The starting design is a nanobody that sits against the helices of an S23 ribosomal protein from candidate phyla bacteria, touching them with all three CDR loops and part of its framework. Every structure and every effect on binding described here comes from computation, not from experiment.

Target sequence: MFDFEQFPVYQKSEHYYAQALKILSNPKIDKNLKDQLKRASLSIVLNIAEGAGKYAKNDKKNFYVISKGSVNECVAILRILKIEGLIAEESFKVCYDLLLEIAKMLSGLINSMIQGDNRK

Starting nanobody: EVKLVESGGGLVQPGGSLRLSCAASGSISSFVLMGWYRQTPGKQRDLVADISGRGLTTYGDSVKGRFTISRDNTKNTVYLQMNSLKPEDTAVYYCYGLSATLEEYWGQGTQVTVSS

The predicted pose of the binder on its target:
């Protein structure tokens, strides 16, 4: 088992991705919007894994920042699906809560990596 | 063709237990997600629990702590252990599967009735 597979944020991101696949199975959702959600959802997972594999803290931080940006993108897409009535309230809540947890974990990782020589 | 067949439903007294099983054709590892939904008359199907191929689980709020979902990847089977059953758990329980190609599969449903 690779070390990153045991990271709580990586496991939470896989959990979110599995839940996102249920949404992607809805044939009423526009193909382009599905593609955007899939790419953003996968980007969360892959950027956590890649950041974990870097040696330098600044390199790790850059991947975790990209992952956090993709979390925001997923939230925005899910809110659009809710406005259009294309996602059940329970499904939205499950995904939203997972994404919020991921964002908190990523923020903690990012903050721990900007300590050092940067004063501001 | 993929088929989902539930078993284990029935009548049970409050506080009792039941174990539901759902057998699927093909390997369970070919499903990215399997789970259980339930439906009472006049309502939409509600999530009871689901489980990913890696074993990551989600539970509905009303069953958390009382129900346990598990899967046997080698037997293409998903289970729902239902403990401390209440009258409000009375419903038709449906097995659910999501394939790697994002096709949804549903079982025919099994009745669970919790009554004294």
């Amino acid at each position: 088992m690779f070390d990153f597979e045991q990271f709580p944020v990586y496991q939470k991101s896989e959990h979110y991705y599995a839940q996102a696949l249920k949404i992607l199975s809805n044939p009423k959702i526009d193909k382009n919007l599905k593609d955007q959600l899939k790419r953003a959802s996968l980007s969360i997972v892959l950027n956590i894994a890649e950041g974990a594999g870097k040696y330098a803290k600044n390199d790790k931080k850059n991947f975790y920042v990209i992952s956090k940006g993709s979390v925001n993108e997923c939230v925005a897409i899910l809110r659009i699906l809710k406005i259009e009535g294309l996602i059940a309230e329970e499904s939205f809540k499950v995904c939203y809560d997972l994404l919020l947890e991921i964002a908190k974990m990523l923020s903690g990782l990012i903050n721990s990596m900007i300590q050092g020589d940067n004063r501001k | 063709e993929v088929k989902l067949v539930e078993s284990g439903g029935g009548l049970v007294q409050p506080g009792g237990s039941l174990r539901l099983s759902c057998a699927a054709s093909g390997s369970i590892s070919s499903f990215v997600l399997m789970g259980w939904y339930r439906q009472t008359p006049g309502k939409q199907r509600d999530l009871v629990a689901d489980i990913s191929g890696r074993g990551l689980t989600t539970y509905g709020d009303s069953v958390k702590g009382r129900f346990t979902i598990s899967r046997d990847n080698t037997k293409n089977t998903v289970y729902l252990q239902m403990n401390s059953l209440k009258p409000e758990d009375t419903a038709v329980y449906y097995c659910y599967g999501l394939s790697a190609t994002l096709e949804e599969y549903w079982g025919q449903g099994t009745q669970v009735t919790v009554s004294s």

Residues are numbered sequentially along each chain, not by an antibody scheme. The nanobody's Val32, Leu98 and Leu102 gather around target Leu21, while its Leu33, Tyr37, Asp50, Tyr96 and Leu98 surround target Lys22. In CDR2, Arg54 forms a salt bridge with target Glu14, Leu56 rests against target Glu14 and His15, and Thr58 hydrogen-bonds to target His15 and Gln19. This design is the first lead, and a mutation is carried forward only when its design improves on the current lead.

## Design 1: V32R+Y96F

With V32R+Y96F, predicted affinity falls sharply. In the lead, Val32 of CDR1 touches target Leu21 and Tyr96 of CDR3 lies against target Lys22, but the variant cannot be placed reliably on the target. A long, charged arginine plausibly suits a leucine neighbour poorly, although its effect cannot be separated from the loss of the tyrosine hydroxyl.

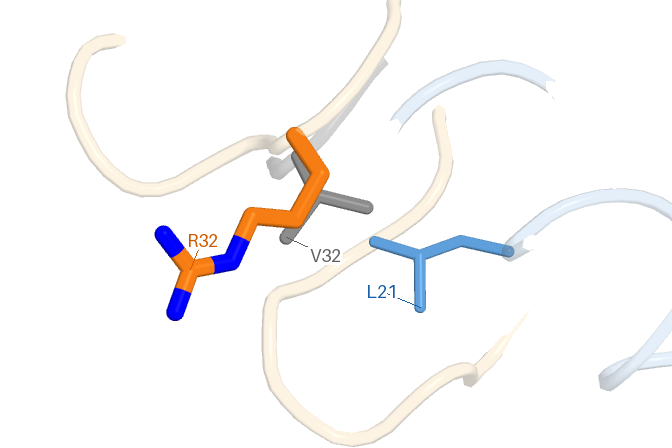
V32R is shown beside target Leu21, with the old side chain gray, the new one orange and the target in blue. In every panel, a dashed line is a polar contact in that particular model; the text follows the consensus of the predictions, so the two can differ.

## Design 2: L56E+L102S

L56E+L102S is predicted to boost binding, and both mutations enter the current lead. Glu56 keeps the contact with target His15 but leaves target Glu14, and the backbone of binder Thr57 loses its hydrogen bond to that histidine. In CDR3, Ser102 still touches target Leu24 and Ser25, and trades packing against target Leu21 for a hydrogen bond to its backbone. A small hydroxyl can make a bond that a leucine side chain cannot, but this design alone does not show which mutation helps.

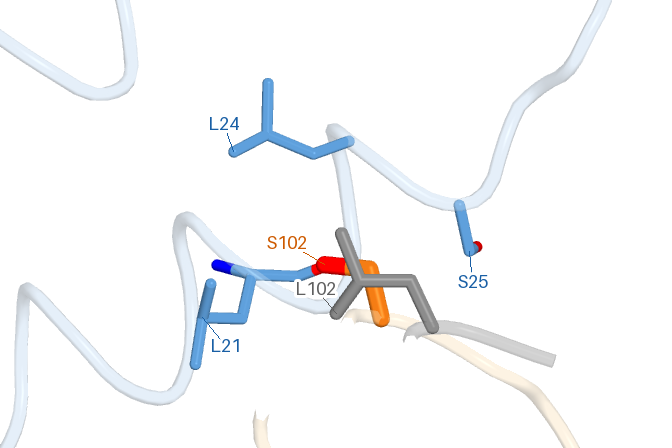
L102S is shown with target Leu21, Leu24 and Ser25.

## Design 3: L98A

Predicted binding is much weaker with L98A. Leu98 in CDR3 spans target Leu21 and Lys22, and without it no dependable binding arrangement emerges. Alanine is probably too short to cover the leucine and the hydrocarbon stem of the lysine.

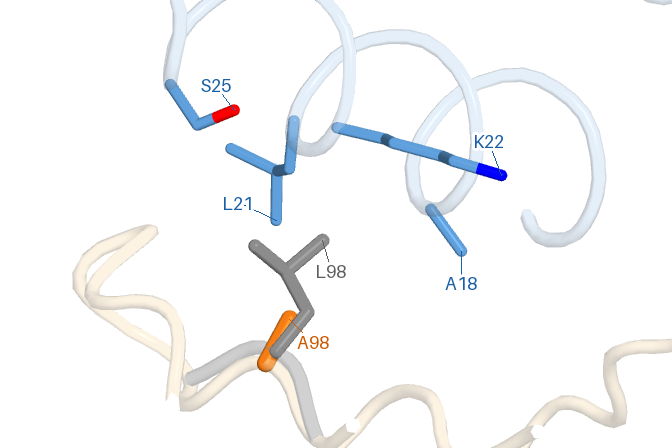
L98A is laid onto the earlier design's pose, with target Ala18, Leu21, Lys22 and Ser25.

## Design 4: R54H

R54H is predicted to diminish binding. The lead's Arg54 lies against target Gln11 and pairs its charge with target Glu14. Histidine touches both, but offers a hydrogen bond in place of the salt bridge. Elsewhere, new contacts form with target His15 and Glu90, while binder Val32 leaves target Leu21 and binder Asp50 loses its salt bridge to target Lys22. A mostly neutral ring seems a poor substitute for a full positive charge.

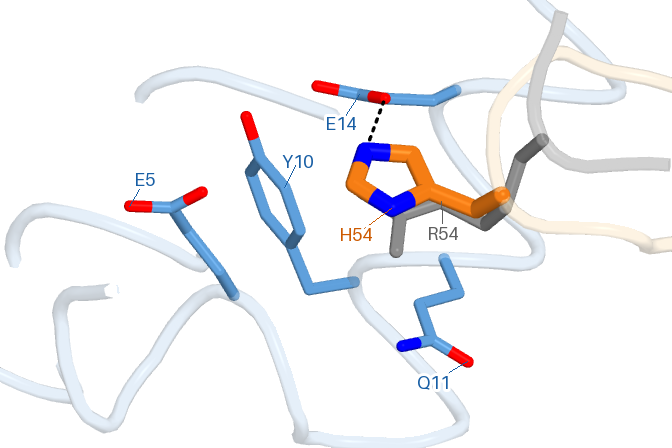
R54H is shown among target Glu5, Tyr10, Gln11 and Glu14.

## Design 5: Y96L

With Y96L, predicted affinity rises. Tyr96 only grazes target Lys22 in the lead, whereas leucine settles against it. The lysine also changes partners, giving up a hydrogen bond to binder Tyr37 and a salt bridge to binder Asp50 for a salt bridge to binder Glu104. The smaller, branched side chain may fit the lysine's stem better, and the gain comes despite binder Asp61 nearing the similarly charged target Glu90. The current lead now carries L56E+Y96L+L102S.

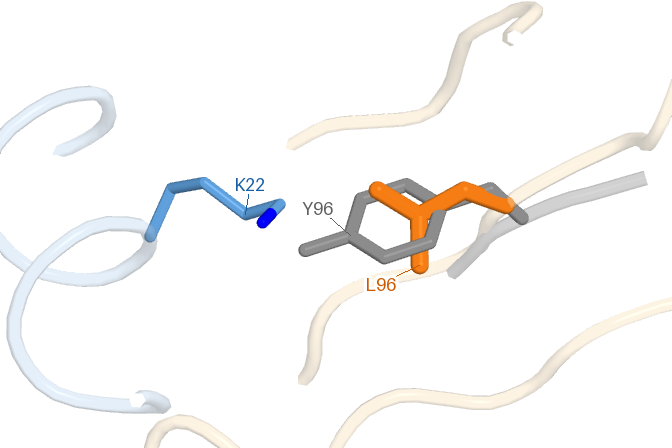
Y96L is shown next to target Lys22.

## Design 6: T101S

T101S leaves predicted binding about the same and is not kept. Neither threonine nor serine at this CDR3 position makes lasting contact with the target, so removing a methyl group presumably changes little.

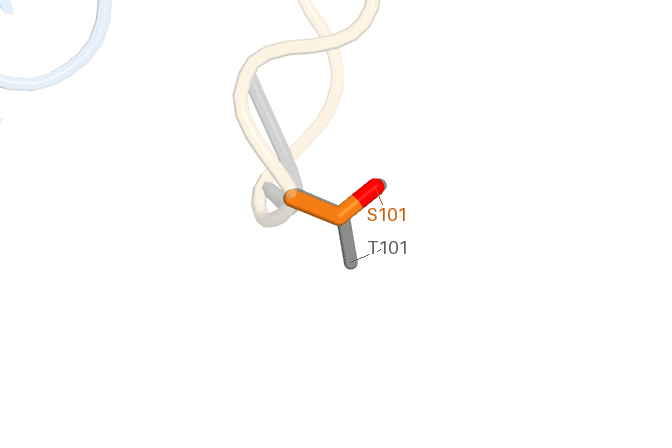
T101S is shown, with no target residue close enough to draw.

## Design 7: R54G

Predicted affinity falls with R54G. Glycine has no side chain to reach target Gln11 or pair with target Glu14, and binder Leu33 also loses its contacts with target Ala18 and Gln19. Together with the histidine result, this suggests that the site rewards a long, positively charged residue.

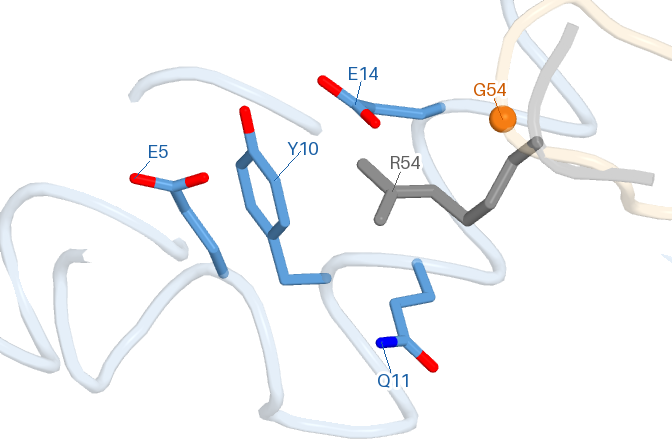
R54G is shown with target Glu5, Tyr10, Gln11 and Glu14.

## Design 8: E56L+S99L

E56L+S99L gives weaker predicted binding. The restored Leu56 touches target Gln11 as well as His15, while position 99 in CDR3 has no stable contact before or after. Binder Arg54 gains a salt bridge to target Glu5, but Val32 and Leu33 in CDR1 lose their hold on target Leu21, Ala18 and Gln19. Position 56 is the likelier cause because it lies at the interface.

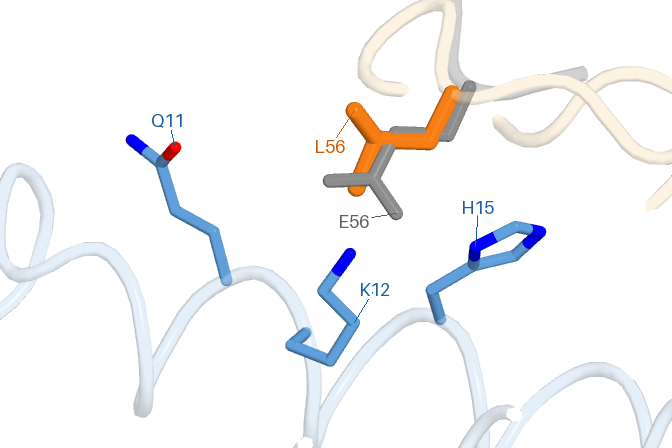
E56L is shown with target Gln11, Lys12 and His15.

## Design 9: S29V+E56L

The pair S29V+E56L is predicted to diminish binding. Position 29 in CDR1 stays out of steady contact, and Leu56 rests on target His15 just as glutamate does. The contacts do not explain the drop, though the negative charge at position 56 is again missing.

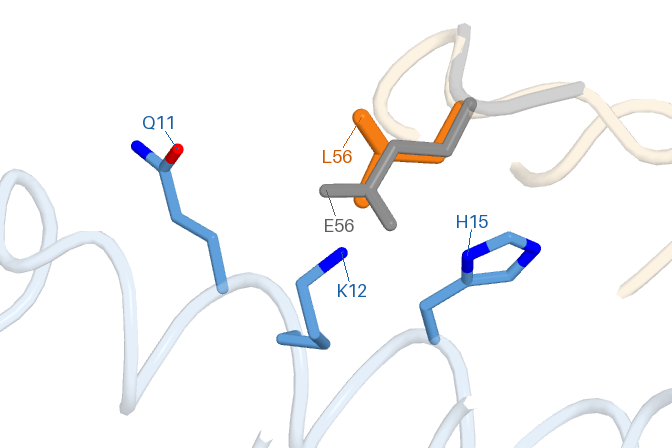
E56L is shown near target Gln11, Lys12 and His15.

## Design 10: S30R+E56L

With S30R+E56L, predicted affinity falls. Neither residue at position 30 engages the target, and Leu56 adds target Gln11 to its His15 contact. Binder Leu33 leaves target Gln19, and binder Asp61 moves away from target Glu90. Extra packing and one less like-charge pairing evidently do not guarantee a better prediction.

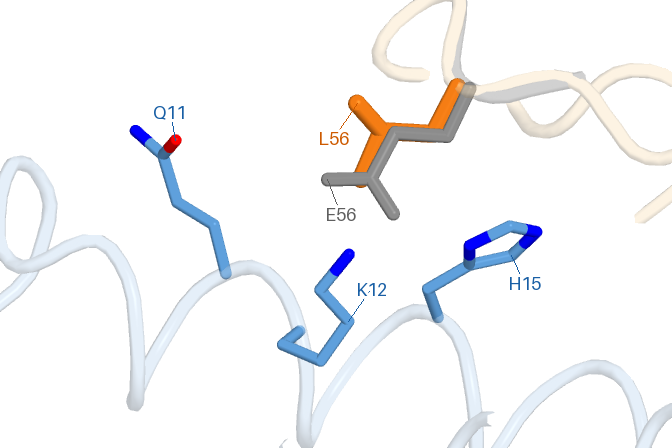
E56L is shown alongside target Gln11, Lys12 and His15.

## Design 11: S30R

On its own, S30R leaves predicted affinity essentially unchanged, so the current lead stays. This CDR1 position again makes no lasting target contact. The design serves as a control, pointing to E56L as the source of the loss in design 10.

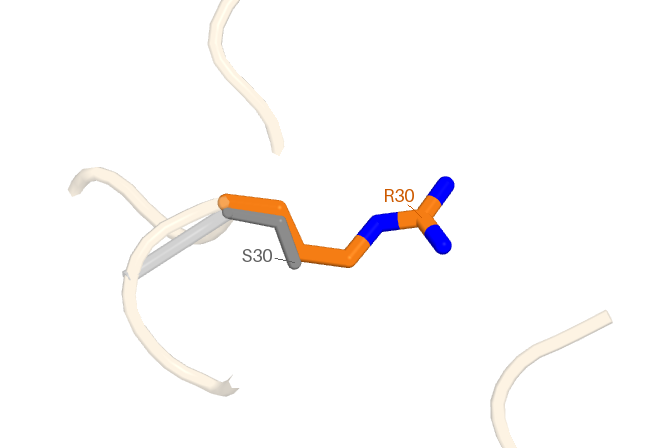
S30R is shown, with no target residue near enough to appear.

## Design 12: E56K

E56K is predicted to diminish binding greatly. Glu56 lies on target His15, whereas the lysine variant finds no convincing placement. Target Lys12 is nearby, so a reasonable inference is that this patch welcomes a negative charge and repels a positive one, even though Glu56 forms no salt bridge in the lead.

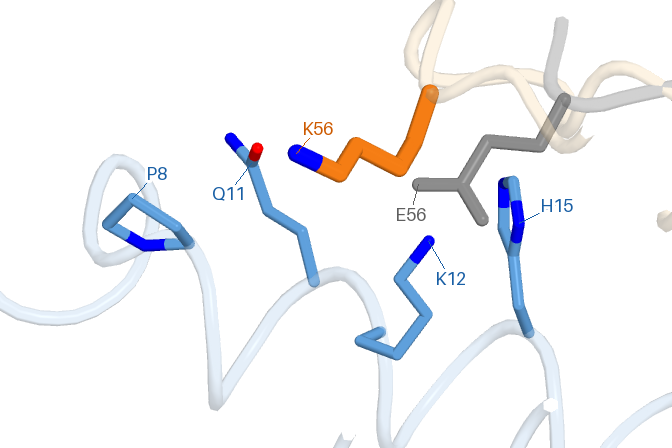
E56K is shown with target Pro8, Gln11, Lys12 and His15.

## Design 13: E56S

Predicted binding is far weaker with E56S. Serine still touches target His15, but binder Val32 loses target Leu21 and binder Ser102 loses target Leu24, while the framework picks up contacts with target Ala88 and Glu90. These distant changes suggest that the nanobody shifts. Serine has neither glutamate's charge nor leucine's bulk, which may be why it fares worse than both.

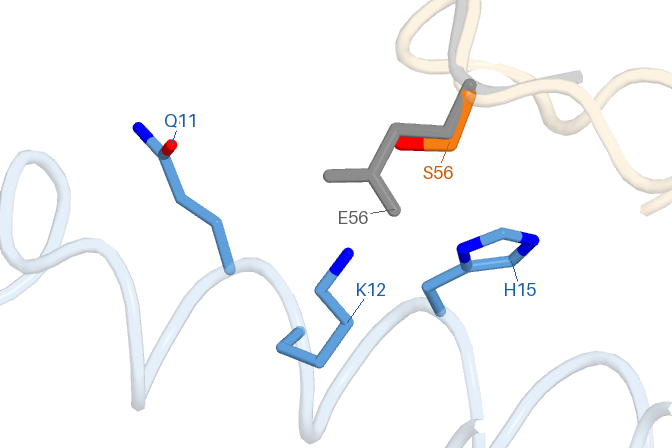
E56S is shown with target Gln11, Lys12 and His15.

## Design 14: E56L+T101S

Predicted affinity falls with E56L+T101S. Leu56 keeps the contact with target His15, position 101 still has no steady partner, and binder Asp61 is no longer close to target Glu90. These contacts do not account for the loss, but T101S alone is neutral, so replacing Glu56 is again the probable cause.

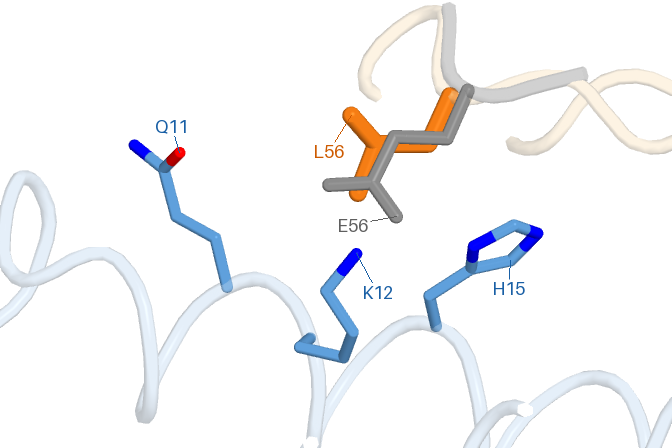
E56L is shown beside target Gln11, Lys12 and His15.

## Design 15: L96Q+S102V

L96Q+S102V makes predicted binding much weaker. Gln96 loses contact with target Lys22, which leaves binder Glu104 and returns to binder Tyr37 and Asp50. Val102 touches target Leu21, Leu24 and Ser25 but has no hydroxyl to bond to the Leu21 backbone. A nonpolar contact and a polar one disappear together, and either mutation or both could be responsible.

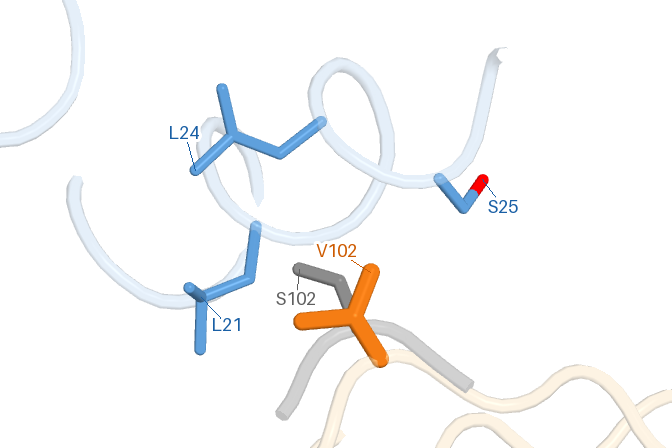
S102V is shown with target Leu21, Leu24 and Ser25.

## Design 16: S30R+S99L

With S30R+S99L, predicted affinity holds roughly steady, and neither mutation is kept. Both positions lack stable target contacts before and after. S99L thus appears harmless, which supports E56L as the cause of the decline in design 8.

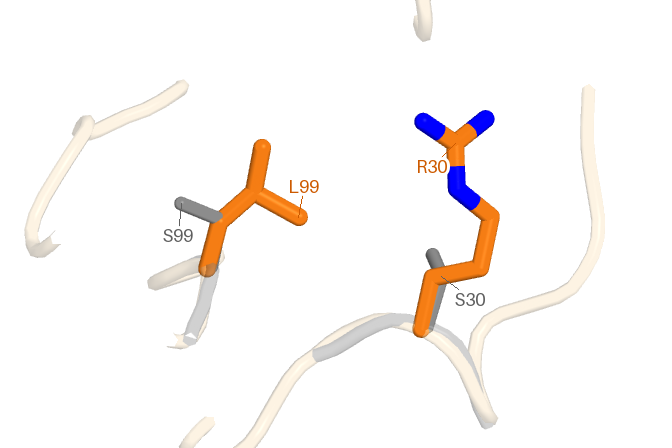
S30R+S99L is shown, with no target residue within drawing range.

## Design 17: R54M+S102T

R54M+S102T is predicted to diminish binding severely. Met54 reaches target Gln11 and Glu14 but cannot form a salt bridge. Thr102 touches target Leu21 and Ser25, yet loses target Leu24 and, despite its hydroxyl, the backbone hydrogen bond. Binder Val32 also leaves target Leu21, and binder Leu33 and Thr58 lose contacts with target Gln19. A new salt bridge from binder Glu56 to target Lys12 does not compensate, and the loss cannot be divided between the two mutations.

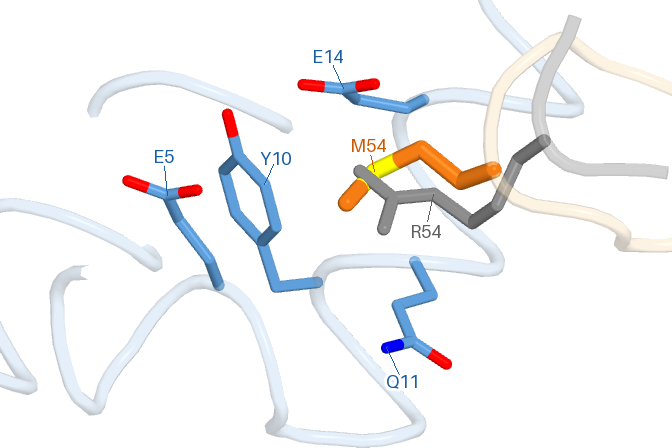
R54M is shown with target Glu5, Tyr10, Gln11 and Glu14.

## What the predictions favor

The best design overall is design 5, carrying L56E+Y96L+L102S. Its predicted binding is far stronger than that of the starting nanobody, and its interface is modelled with confidence.

Final nanobody: EVKLVESGGGLVQPGGSLRLSCAASGSISSFVLMGWYRQTPGKQRDLVADISGRGETTYGDSVKGRFTISRDNTKNTVYLQMNSLKPEDTAVYYCLGLSATSEEYWGQGTQVTVSS

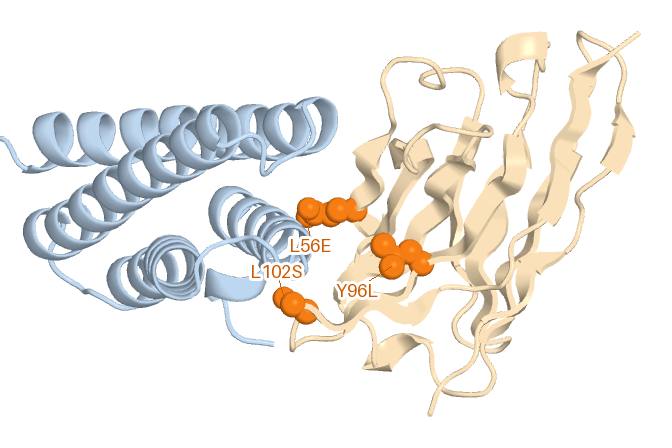
The whole final complex is shown with the target pale blue, the binder pale orange and the side chains that differ from the start as orange spheres.

Around target Leu21 and Lys22, the predictions favor aliphatic side chains large enough to make contact: leucines at binder positions 96 and 98, with Val32 alongside. Polar groups complete this patch, as binder Glu104 pairs with the lysine's charge and binder Ser102 bonds to the Leu21 backbone. The case for serine is less certain, since position 102 is never changed alone.

In CDR2, the predictions favor complementary charges: arginine at position 54 facing target Glu14, and glutamate at position 56 beside target His15 and near Lys12. Binder Asp50 and Thr58 add hydrogen bonds to target Gln19, though neither is tested by mutation.

The changes to avoid are shortening Leu98, removing the charge at position 54, and neutralizing or reversing it at position 56. Arginine at 32 and glutamine at 96 are suspect, on the evidence of paired mutations only. The substitutions tried at binder positions 30, 99 and 101, which have no steady contact with the target, offer no predicted gain.